The starting design was a 112-residue nanobody modelled against a bacterial DUF4440 domain-containing protein. Every effect reported here rests on a computed assessment of a predicted structure, and nothing was measured.

Target: MIAHSPEHAVELLDRAFNERDIDTVMSFYEDTAVVVTEPGKAVCGRAQLLEFFERAMKSGASATQLKSRVFEADGIALFLSRWTLEYKESNGEVATRQLVATTVFRKQPGGGWKVLIDNSLGPLVLDA

Starting nanobody: EVQLVESGGGLVQAGGSLRLSCVASGITHDLYFMAWYRQPPGNERDWVATIYDDDTNYADSVKGRFTVSRDNAKNTLYLQMNSLEPEDTATYYCWDFFDLIWGQGTLVTVSS

Predicted complex (target, then binder):
């Protein structure tokens, strides 16, 4: 599956994540991609990314984009978005959190877009 | 209003153990996504450990020595620190993802 723009890549990524399609999610990340998981913490490498996404999917988390802006130069795109994280608490109730993400995409030689840096916490990383 | 209060810090000799507590007050949700950080004197806060639902994860520097746990009935997050080293000297903070708040910190000093 090929993303024709950074916005399209996020749309496909969110759908795949929410459908628990781990293989499709992983296909949108470069082998060297960095994913911020907590303030001041990031993971890199296919095994660590796989473990992170499997854990996030197991928890029942889901993501919805609310508003975004994209800035592109030289095959690199900075994606900024306001997004909602939903998760299920132990009592079965759904809780939500609204966040700001900053994500860097890179255009691939074959014409698609993949994630290079995924910071779903945005400016919260500065609190560490 | 949610508040986090850490306790259990103090002076300990290298090789010793401490158990830190982080009590959440005013909470209306489970302690589902919680973390411990530490700030060595004069440095930035470093991630130490995370508990996310039933899963735990640790910084390489503390693996095998530190254990994070929680008791939702007491609204308390714990950090058991064993085999302490002088490099573990720091102010330790707990962090609540969903309320986006930090505790005030508790100082741990490990003497050689």
């Amino acid at each position: 599956m090929i993303a024709h723009s950074p916005e399209h890549a996020v749309e496909l990524l969110d759908r795949a994540f929410n459908e628990r399609d781990i293989d499709t999610v992983m296909s949108f990340y470069e082998d060297t991609a960095v994913v911020v998981t907590e303030p001041g913490k990031a993971v890199c490498g296919r095994a660590q990314l796989l473990e992170f996404f499997e854990r996030a999917m197991k928890s029942g988390a889901s993501a919805t984009q609310l508003k975004s802006r994209v800035f592109e130069a030289d095959g690199i795109a900075l994606f900024l978005s306001r997004w909602t994280l939903e998760y299920k608490e132990s009592n079965g109730e759904v809780a939500t959190r609204q966040l700001v993400a900053t994500t860097v995409f890179r255009k691939q030689p074959g014409g698609g877009w993949k994630v290079l840096i995924d910071n779903s916490l945005g400016p919260l990383v500065l609190d560490a | 209003e949610v508040q986090l209060v850490e306790s259990g810090g103090g002076l300990v000799q290298a090789g010793g153990s401490l158990r830190l507590s982080c009590v959440a007050s005013g909470i209306t949700h489970d302690l589902y996504f919680m973390a411990w950080y530490r700030q060595p004197p004069g440095n930035e806060r470093d991630w130490v450990a995370t508990i996310y639902d039933d899963d735990t994860n640790y910084a390489d520097s503390v693996k095998g020595r530190f254990t994070v746990s929680r008791d939702n009935a007491k609204n308390t997050l714990y950090l058991q620190m064993n085999s302490l080293e002088p490099e573990d000297t720091a102010t330790y903070y707990c962090w609540d993802f969903f309320d986006l708040i930090w505790g005030q910190g508790t100082l741990v000093t490990v003497s050689s």

Residues are numbered sequentially along each chain, without an antibody numbering scheme. The nanobody's CDR1 reached target residues S59, Y87 and S90, while CDR2 met E38 and the helix carrying R55 and S59. CDR3 lay across the target's strands at L85, Y87, R97 and L99, and framework residues touched target P39, K41, D127 and A128. Each variant was made from the best design up to that point, called the parent sequence.

## F98M + L100E

In CDR3, F98 packed against target L85, Y87 and R97, and L100 against R97 and L124. When F98M + L100E was introduced into the parent sequence, predicted binding declined sharply. The variant had no reliable pose, so its contacts are unknown. Losing an aromatic ring or putting a charge beside a leucine could each have been costly.

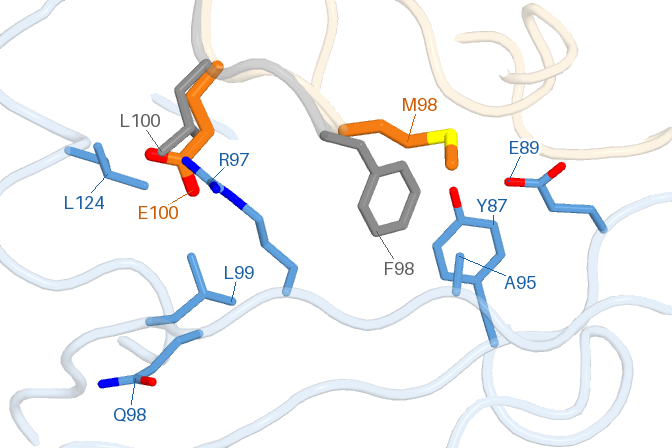
F98M + L100E laid onto the parent's pose near target Y87, R97, L99 and L124, with old side chains gray, new ones orange and target residues blue. Dashes in these pictures mark polar contacts in a single prediction; the text goes by what most predictions agree on, which may be fewer bonds.

## F97Y + F98L

The binder's F97 sat among target L85, L99 and L121, with F98 beside it on L85, Y87 and R97. With F97Y + F98L, the complex was expected to be far less stable. This variant could not be placed with confidence either. A hydroxyl may be unwelcome among three leucines, though the lost ring at 98 is also a suspect.

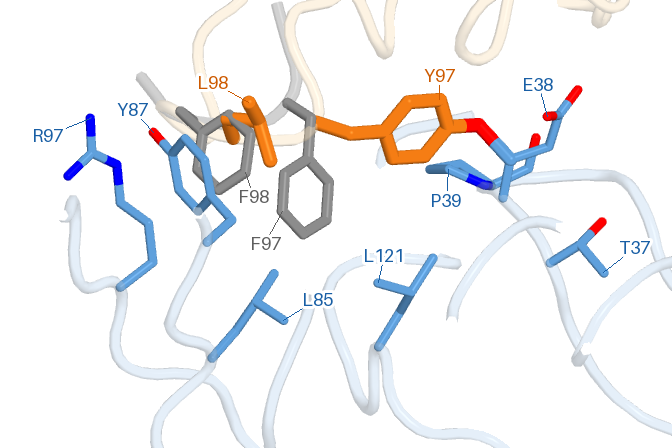
F97Y + F98L near target L85, Y87, R97 and L121.

## F98D + L100R

These changes replaced F98, on target L85, Y87 and R97, and L100, on R97 and L124. The binder bearing both was predicted to engage the target much less tightly than the parent sequence. No dependable pose emerged. Two charges probably suited this largely hydrophobic patch poorly.

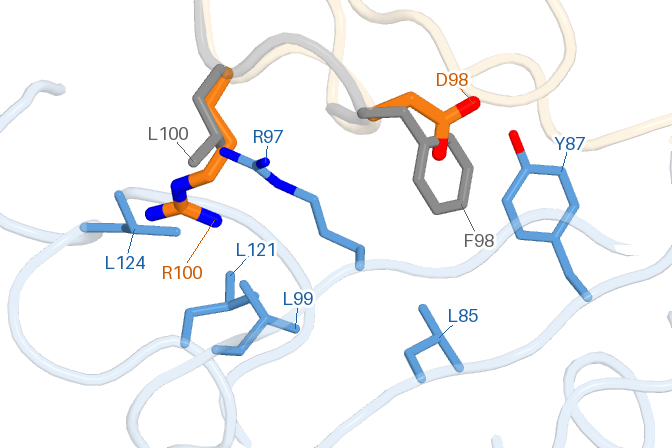
F98D + L100R laid onto the parent's pose near target L85, Y87, R97 and L124.

## H29R + Y52I

H29 in CDR1 only grazed target E89, while Y52 in CDR2 packed on R55 and S59 and hydrogen bonded to S59. The predicted effect of the pair on affinity was beneficial, and it became the parent sequence.

R29 lay against target Y87 and E89, and the binder's T28 gained a hydrogen bond to E89. I52 kept only the R55 contact. Arginine's reach may have helped anchor CDR1, but neither change was tested alone.

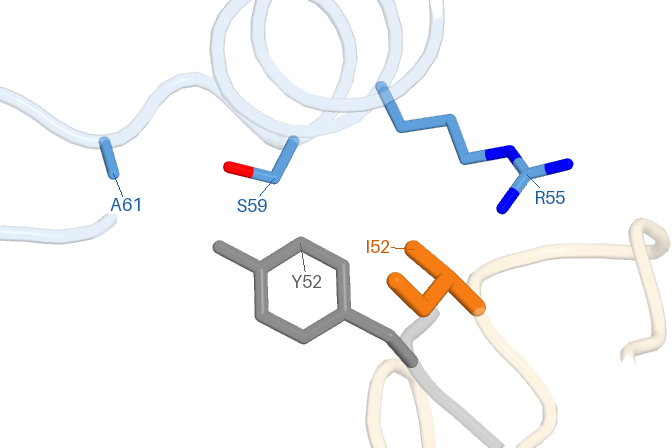
Y52I beside target R55, S59 and A61.

## D99V

D99 in CDR3 formed a salt bridge with target R97. Versus the parent sequence, the D99V variant was probably the weaker binder. Valine found no steady partner, and the binder's R29 and W102 lost their packing on target E89 and A128, respectively. The missing charge pair is the simplest explanation.

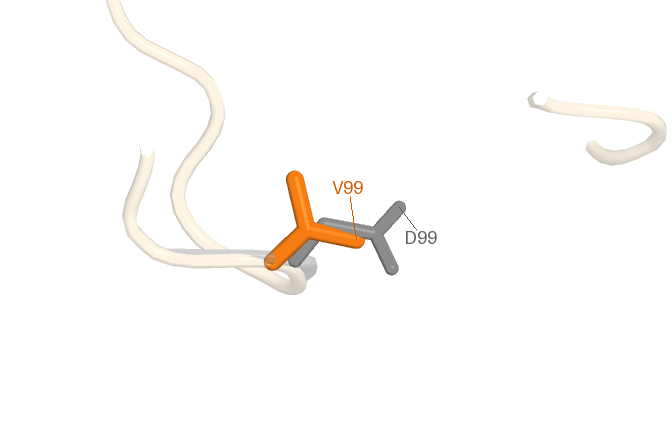
D99V with the old binder laid onto the new pose, and no target residue close enough to be drawn.

## Y32V

Y32 in CDR1 packed on target S59 and hydrogen bonded to its backbone. In predicted binding, the Y32V variant was improved, and the change was carried forward.

Valine still touched target S59, and the binder's I52 and F98 now reached it too. Target K58 swapped its salt bridge from binder D53 to D55, while R29 came away from target E89. The smaller side chain may have let neighbouring loops close around the helix, outweighing the lost hydrogen bond.

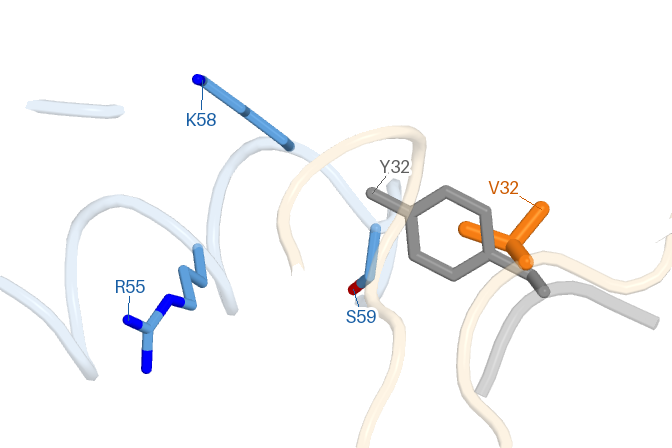
Y32V beside target R55, K58 and S59.

## D53S + F98L

D53 in CDR2 now barely reached target K58, whereas F98 spanned S59, A61, L85 and Y87. When these changes entered the parent sequence, modelled binding fell steeply. S53 packed on K58, but L98 held only Y87, and the binder's I52 left target S59. Leucine seemed unable to cover what the ring had covered, although D53S may share the blame.

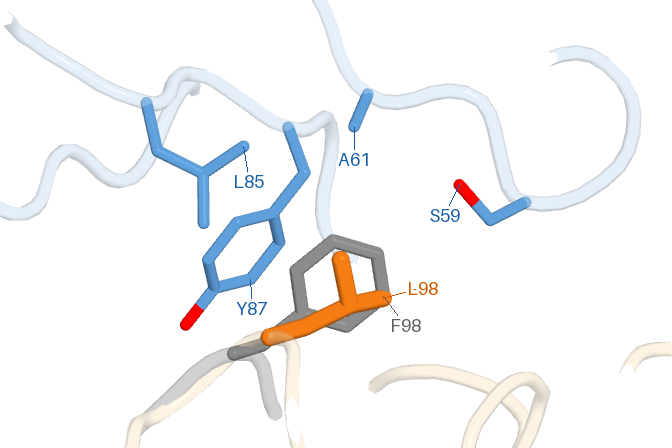
F98L beside target S59, A61, L85 and Y87.

## F97I

In the parent sequence, F97 packed on target L85. With F97I alone, the complex was predicted to be much less stable. Isoleucine lost L85 and merely brushed target E38. CDR1 also rearranged, with D30 replacing T28 in hydrogen bonds to target E89 and S90. Hydrophobicity was apparently not enough here, and the ring's length and flat shape probably mattered.

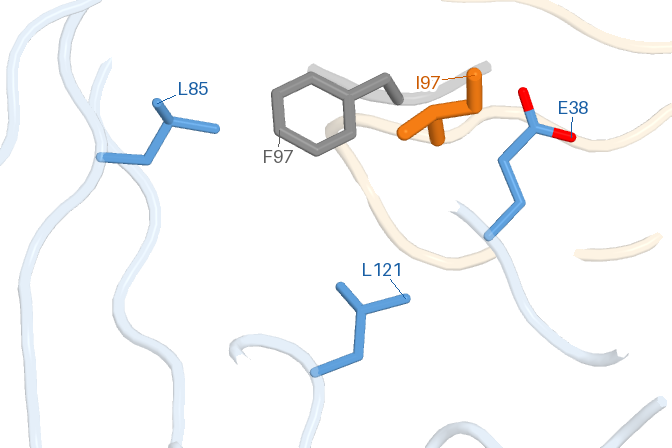
F97I near target E38, L85 and L121.

## R29D + W95Y

R29 rested on target Y87, and W95 in CDR3 on E38 and P39. The binder bearing R29D + W95Y was expected to hold the target far less tightly than its parent. Its pose was too uncertain to read. An acid near target E89 and a smaller ring over P39 are both plausible causes.

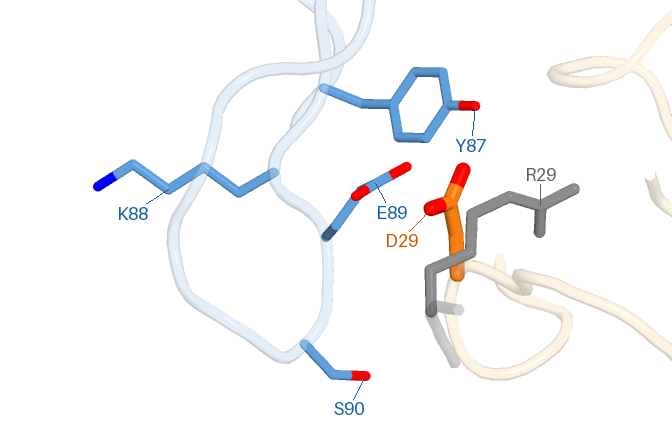
R29D laid onto the parent's pose near target Y87, K88, E89 and S90.

## F33W + T50R

F33 in CDR1 made only glancing contact with target T37, E38 and S59. T50 in CDR2 packed on E38 and hydrogen bonded to it. The computed effect of the pair on affinity was strongly beneficial, and both changes joined the parent sequence.

W33 hydrogen bonded to target E38 and packed against F52 and A56. R50 formed a salt bridge with E38 and a hydrogen bond to T37. In the framework, W47 also engaged E38, and R45 bonded to the backbone of target D127. Surrounding the glutamate with donors and a positive charge while reaching the adjacent helix likely explains the gain, though the credit cannot be divided.

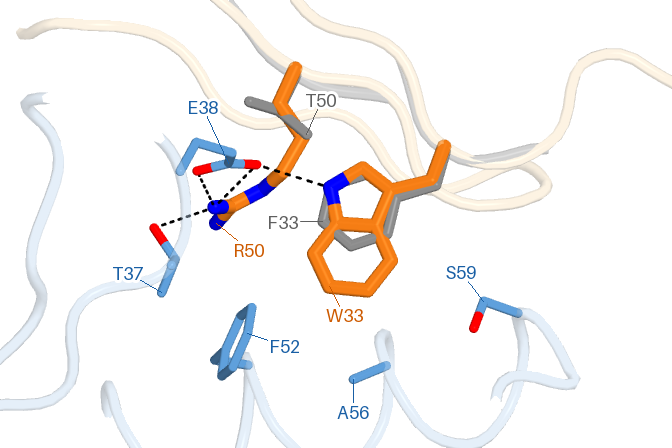
F33W + T50R beside target T37, E38, F52 and A56.

## D55S + F98Y

D55 in CDR2 formed salt bridges with target R55 and K58, and F98 packed on S59, A61 and Y87. Against the parent sequence, this variant was probably the weaker binder. S55 still touched R55 but lost both bridges. Y98 hydrogen bonded to S59 and, through its backbone, to R97, while losing A61. The new bonds apparently did not cover the losses.

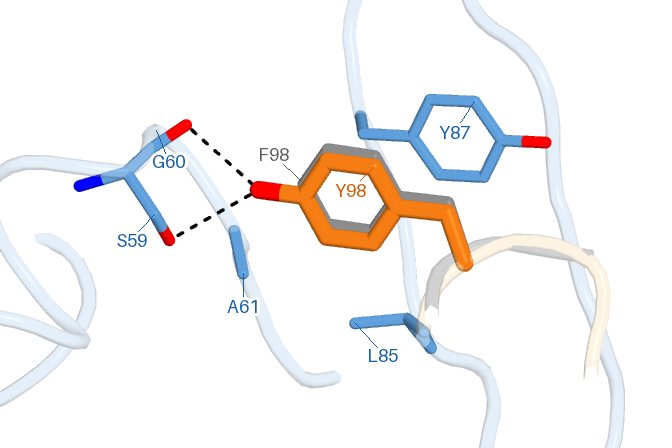
F98Y, from the D55S + F98Y variant, beside target S59, A61, L85 and Y87.

## I52F + N57R

In CDR2, I52 lay on target R55 and S59, and N57 hardly touched E51. In predicted binding, the I52F + N57R variant was severely impaired. R57 gained a salt bridge with E51, and the new phenylalanine packed on R55 and A56. However, the binder's W33 lost target A56, and V32 lost S59. The larger ring may have crowded its neighbours off the helix, though N57R was not tested separately.

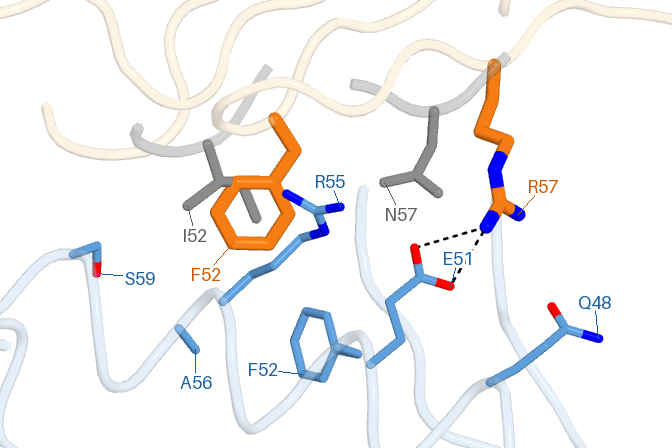
I52F + N57R near target E51, F52, R55, A56 and S59.

## F98Y

Here F98, packed on target S59, A61 and Y87, was changed by itself. With F98Y in the parent sequence, predicted binding declined. Y98 hydrogen bonded to S59 and packed on L85 and Y87, but it lost A61, and the binder's I52 came off S59. Both losses had also accompanied D55S + F98Y, suggesting that the hydroxyl disturbed a close fit around the serine.

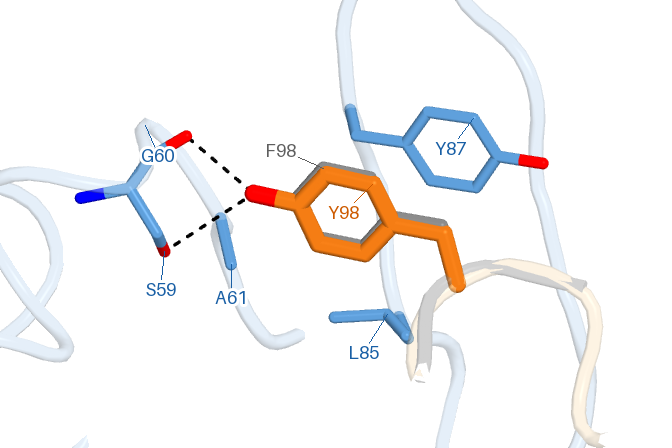
F98Y alone beside target S59, A61, L85 and Y87.

## R50T + I52Y

These changes restored two starting residues, replacing R50, which held target T37 and E38, and I52, which packed on R55 and S59. The resulting complex was expected to be far less stable.

T50 hydrogen bonded to E38 but offered no salt bridge. Y52 made more contacts with the helix than isoleucine had, yet the binder's V32 lost target S59, as it had with phenylalanine at 52. The lost charge and the added bulk may both have contributed.

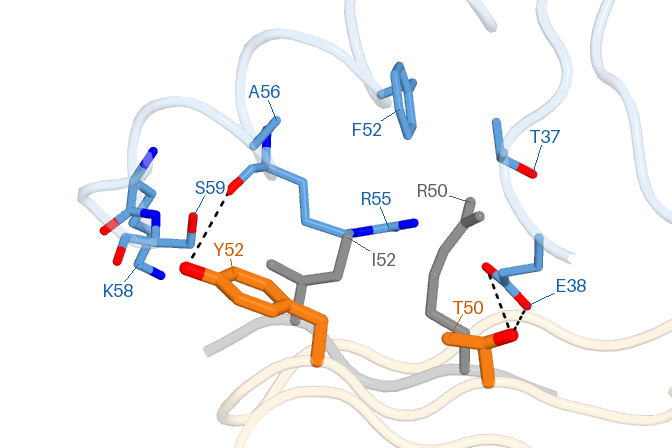
R50T + I52Y near target T37, E38, R55, K58 and S59.

## D99T

The binder's D99 still paired with target R97. Carrying D99T, the binder was predicted to engage the target less tightly than the parent sequence. Threonine only skimmed R97, and new packing by R29 on target E89 and F98 on L85 did not compensate. With polar threonine falling short just as valine had, the negative charge seems to be what counted.

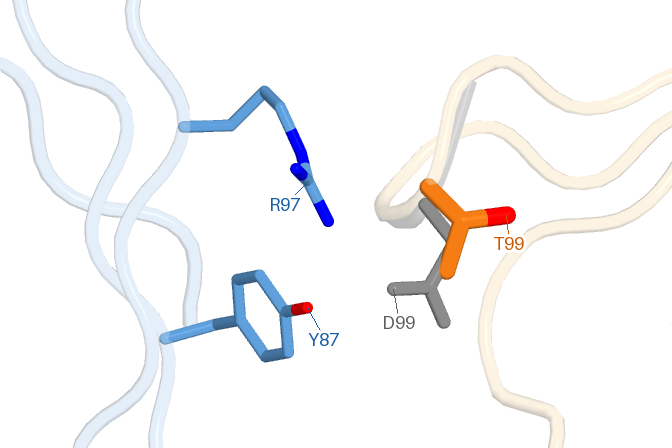
D99T near target Y87 and R97.

## T28Y + L100E

T28 in CDR1 hydrogen bonded to target E89 and, through its backbone, to S90. L100 packed on target L99 and L124. The predicted effect of the pair on affinity was strongly detrimental.

The pose shifted, Y28 had no lasting contact, and the binder's W33 lost its hydrogen bond to target E38. E100 formed a salt bridge with R97 but sat near the like-charged D127. Either that repulsion or the loosened CDR1 could have outweighed the new bridge.

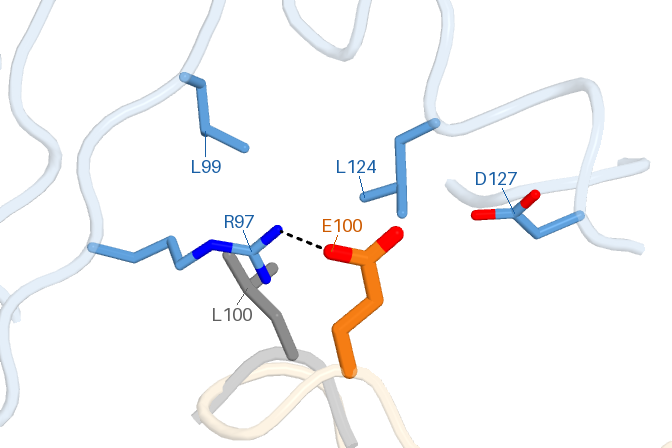
L100E near target R97, L99, L124 and D127.

## What the predictions favor

The best design carried H29R + Y32V + F33W + T50R + Y52I. It had a confidently modelled interface and was predicted to bind far better than the start.

Final nanobody: EVQLVESGGGLVQAGGSLRLSCVASGITRDLVWMAWYRQPPGNERDWVARIIDDDTNYADSVKGRFTVSRDNAKNTLYLQMNSLEPEDTATYYCWDFFDLIWGQGTLVTVSS

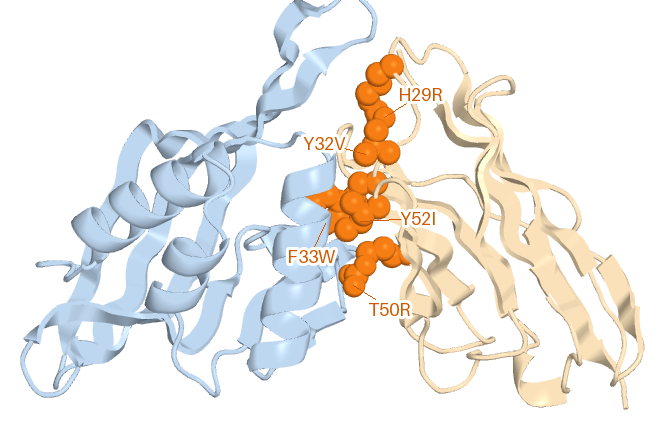
The final complex, with the target pale blue, the binder pale orange and the changed side chains as orange spheres.

The predictions favor surrounding target E38 with hydrogen bond donors and a positive charge, supplied here by the binder's W33, W47 and R50, with W95 and Y37 covering the adjacent P39. Along the target's R55 to S59 helix, they favor compact hydrophobic residues at binder positions 32 and 52, with D55 facing the basic side chains. In CDR3, they favor phenylalanines at 97 and 98 against target L85 and Y87, an acid at 99 for R97, and leucine at 100 against L99 and L124. The binder's T28 and R29 held the edge at target Y87 to S90, though the evidence for them, as for L100 and W95, came only from paired changes.

The predictions argue against replacing either CDR3 phenylalanine, removing the charge at 99, adding charge at 98 or 100, or placing large rings at 32 and 52. A new hydrogen bond or salt bridge did not rescue variants that gave up the surrounding packing.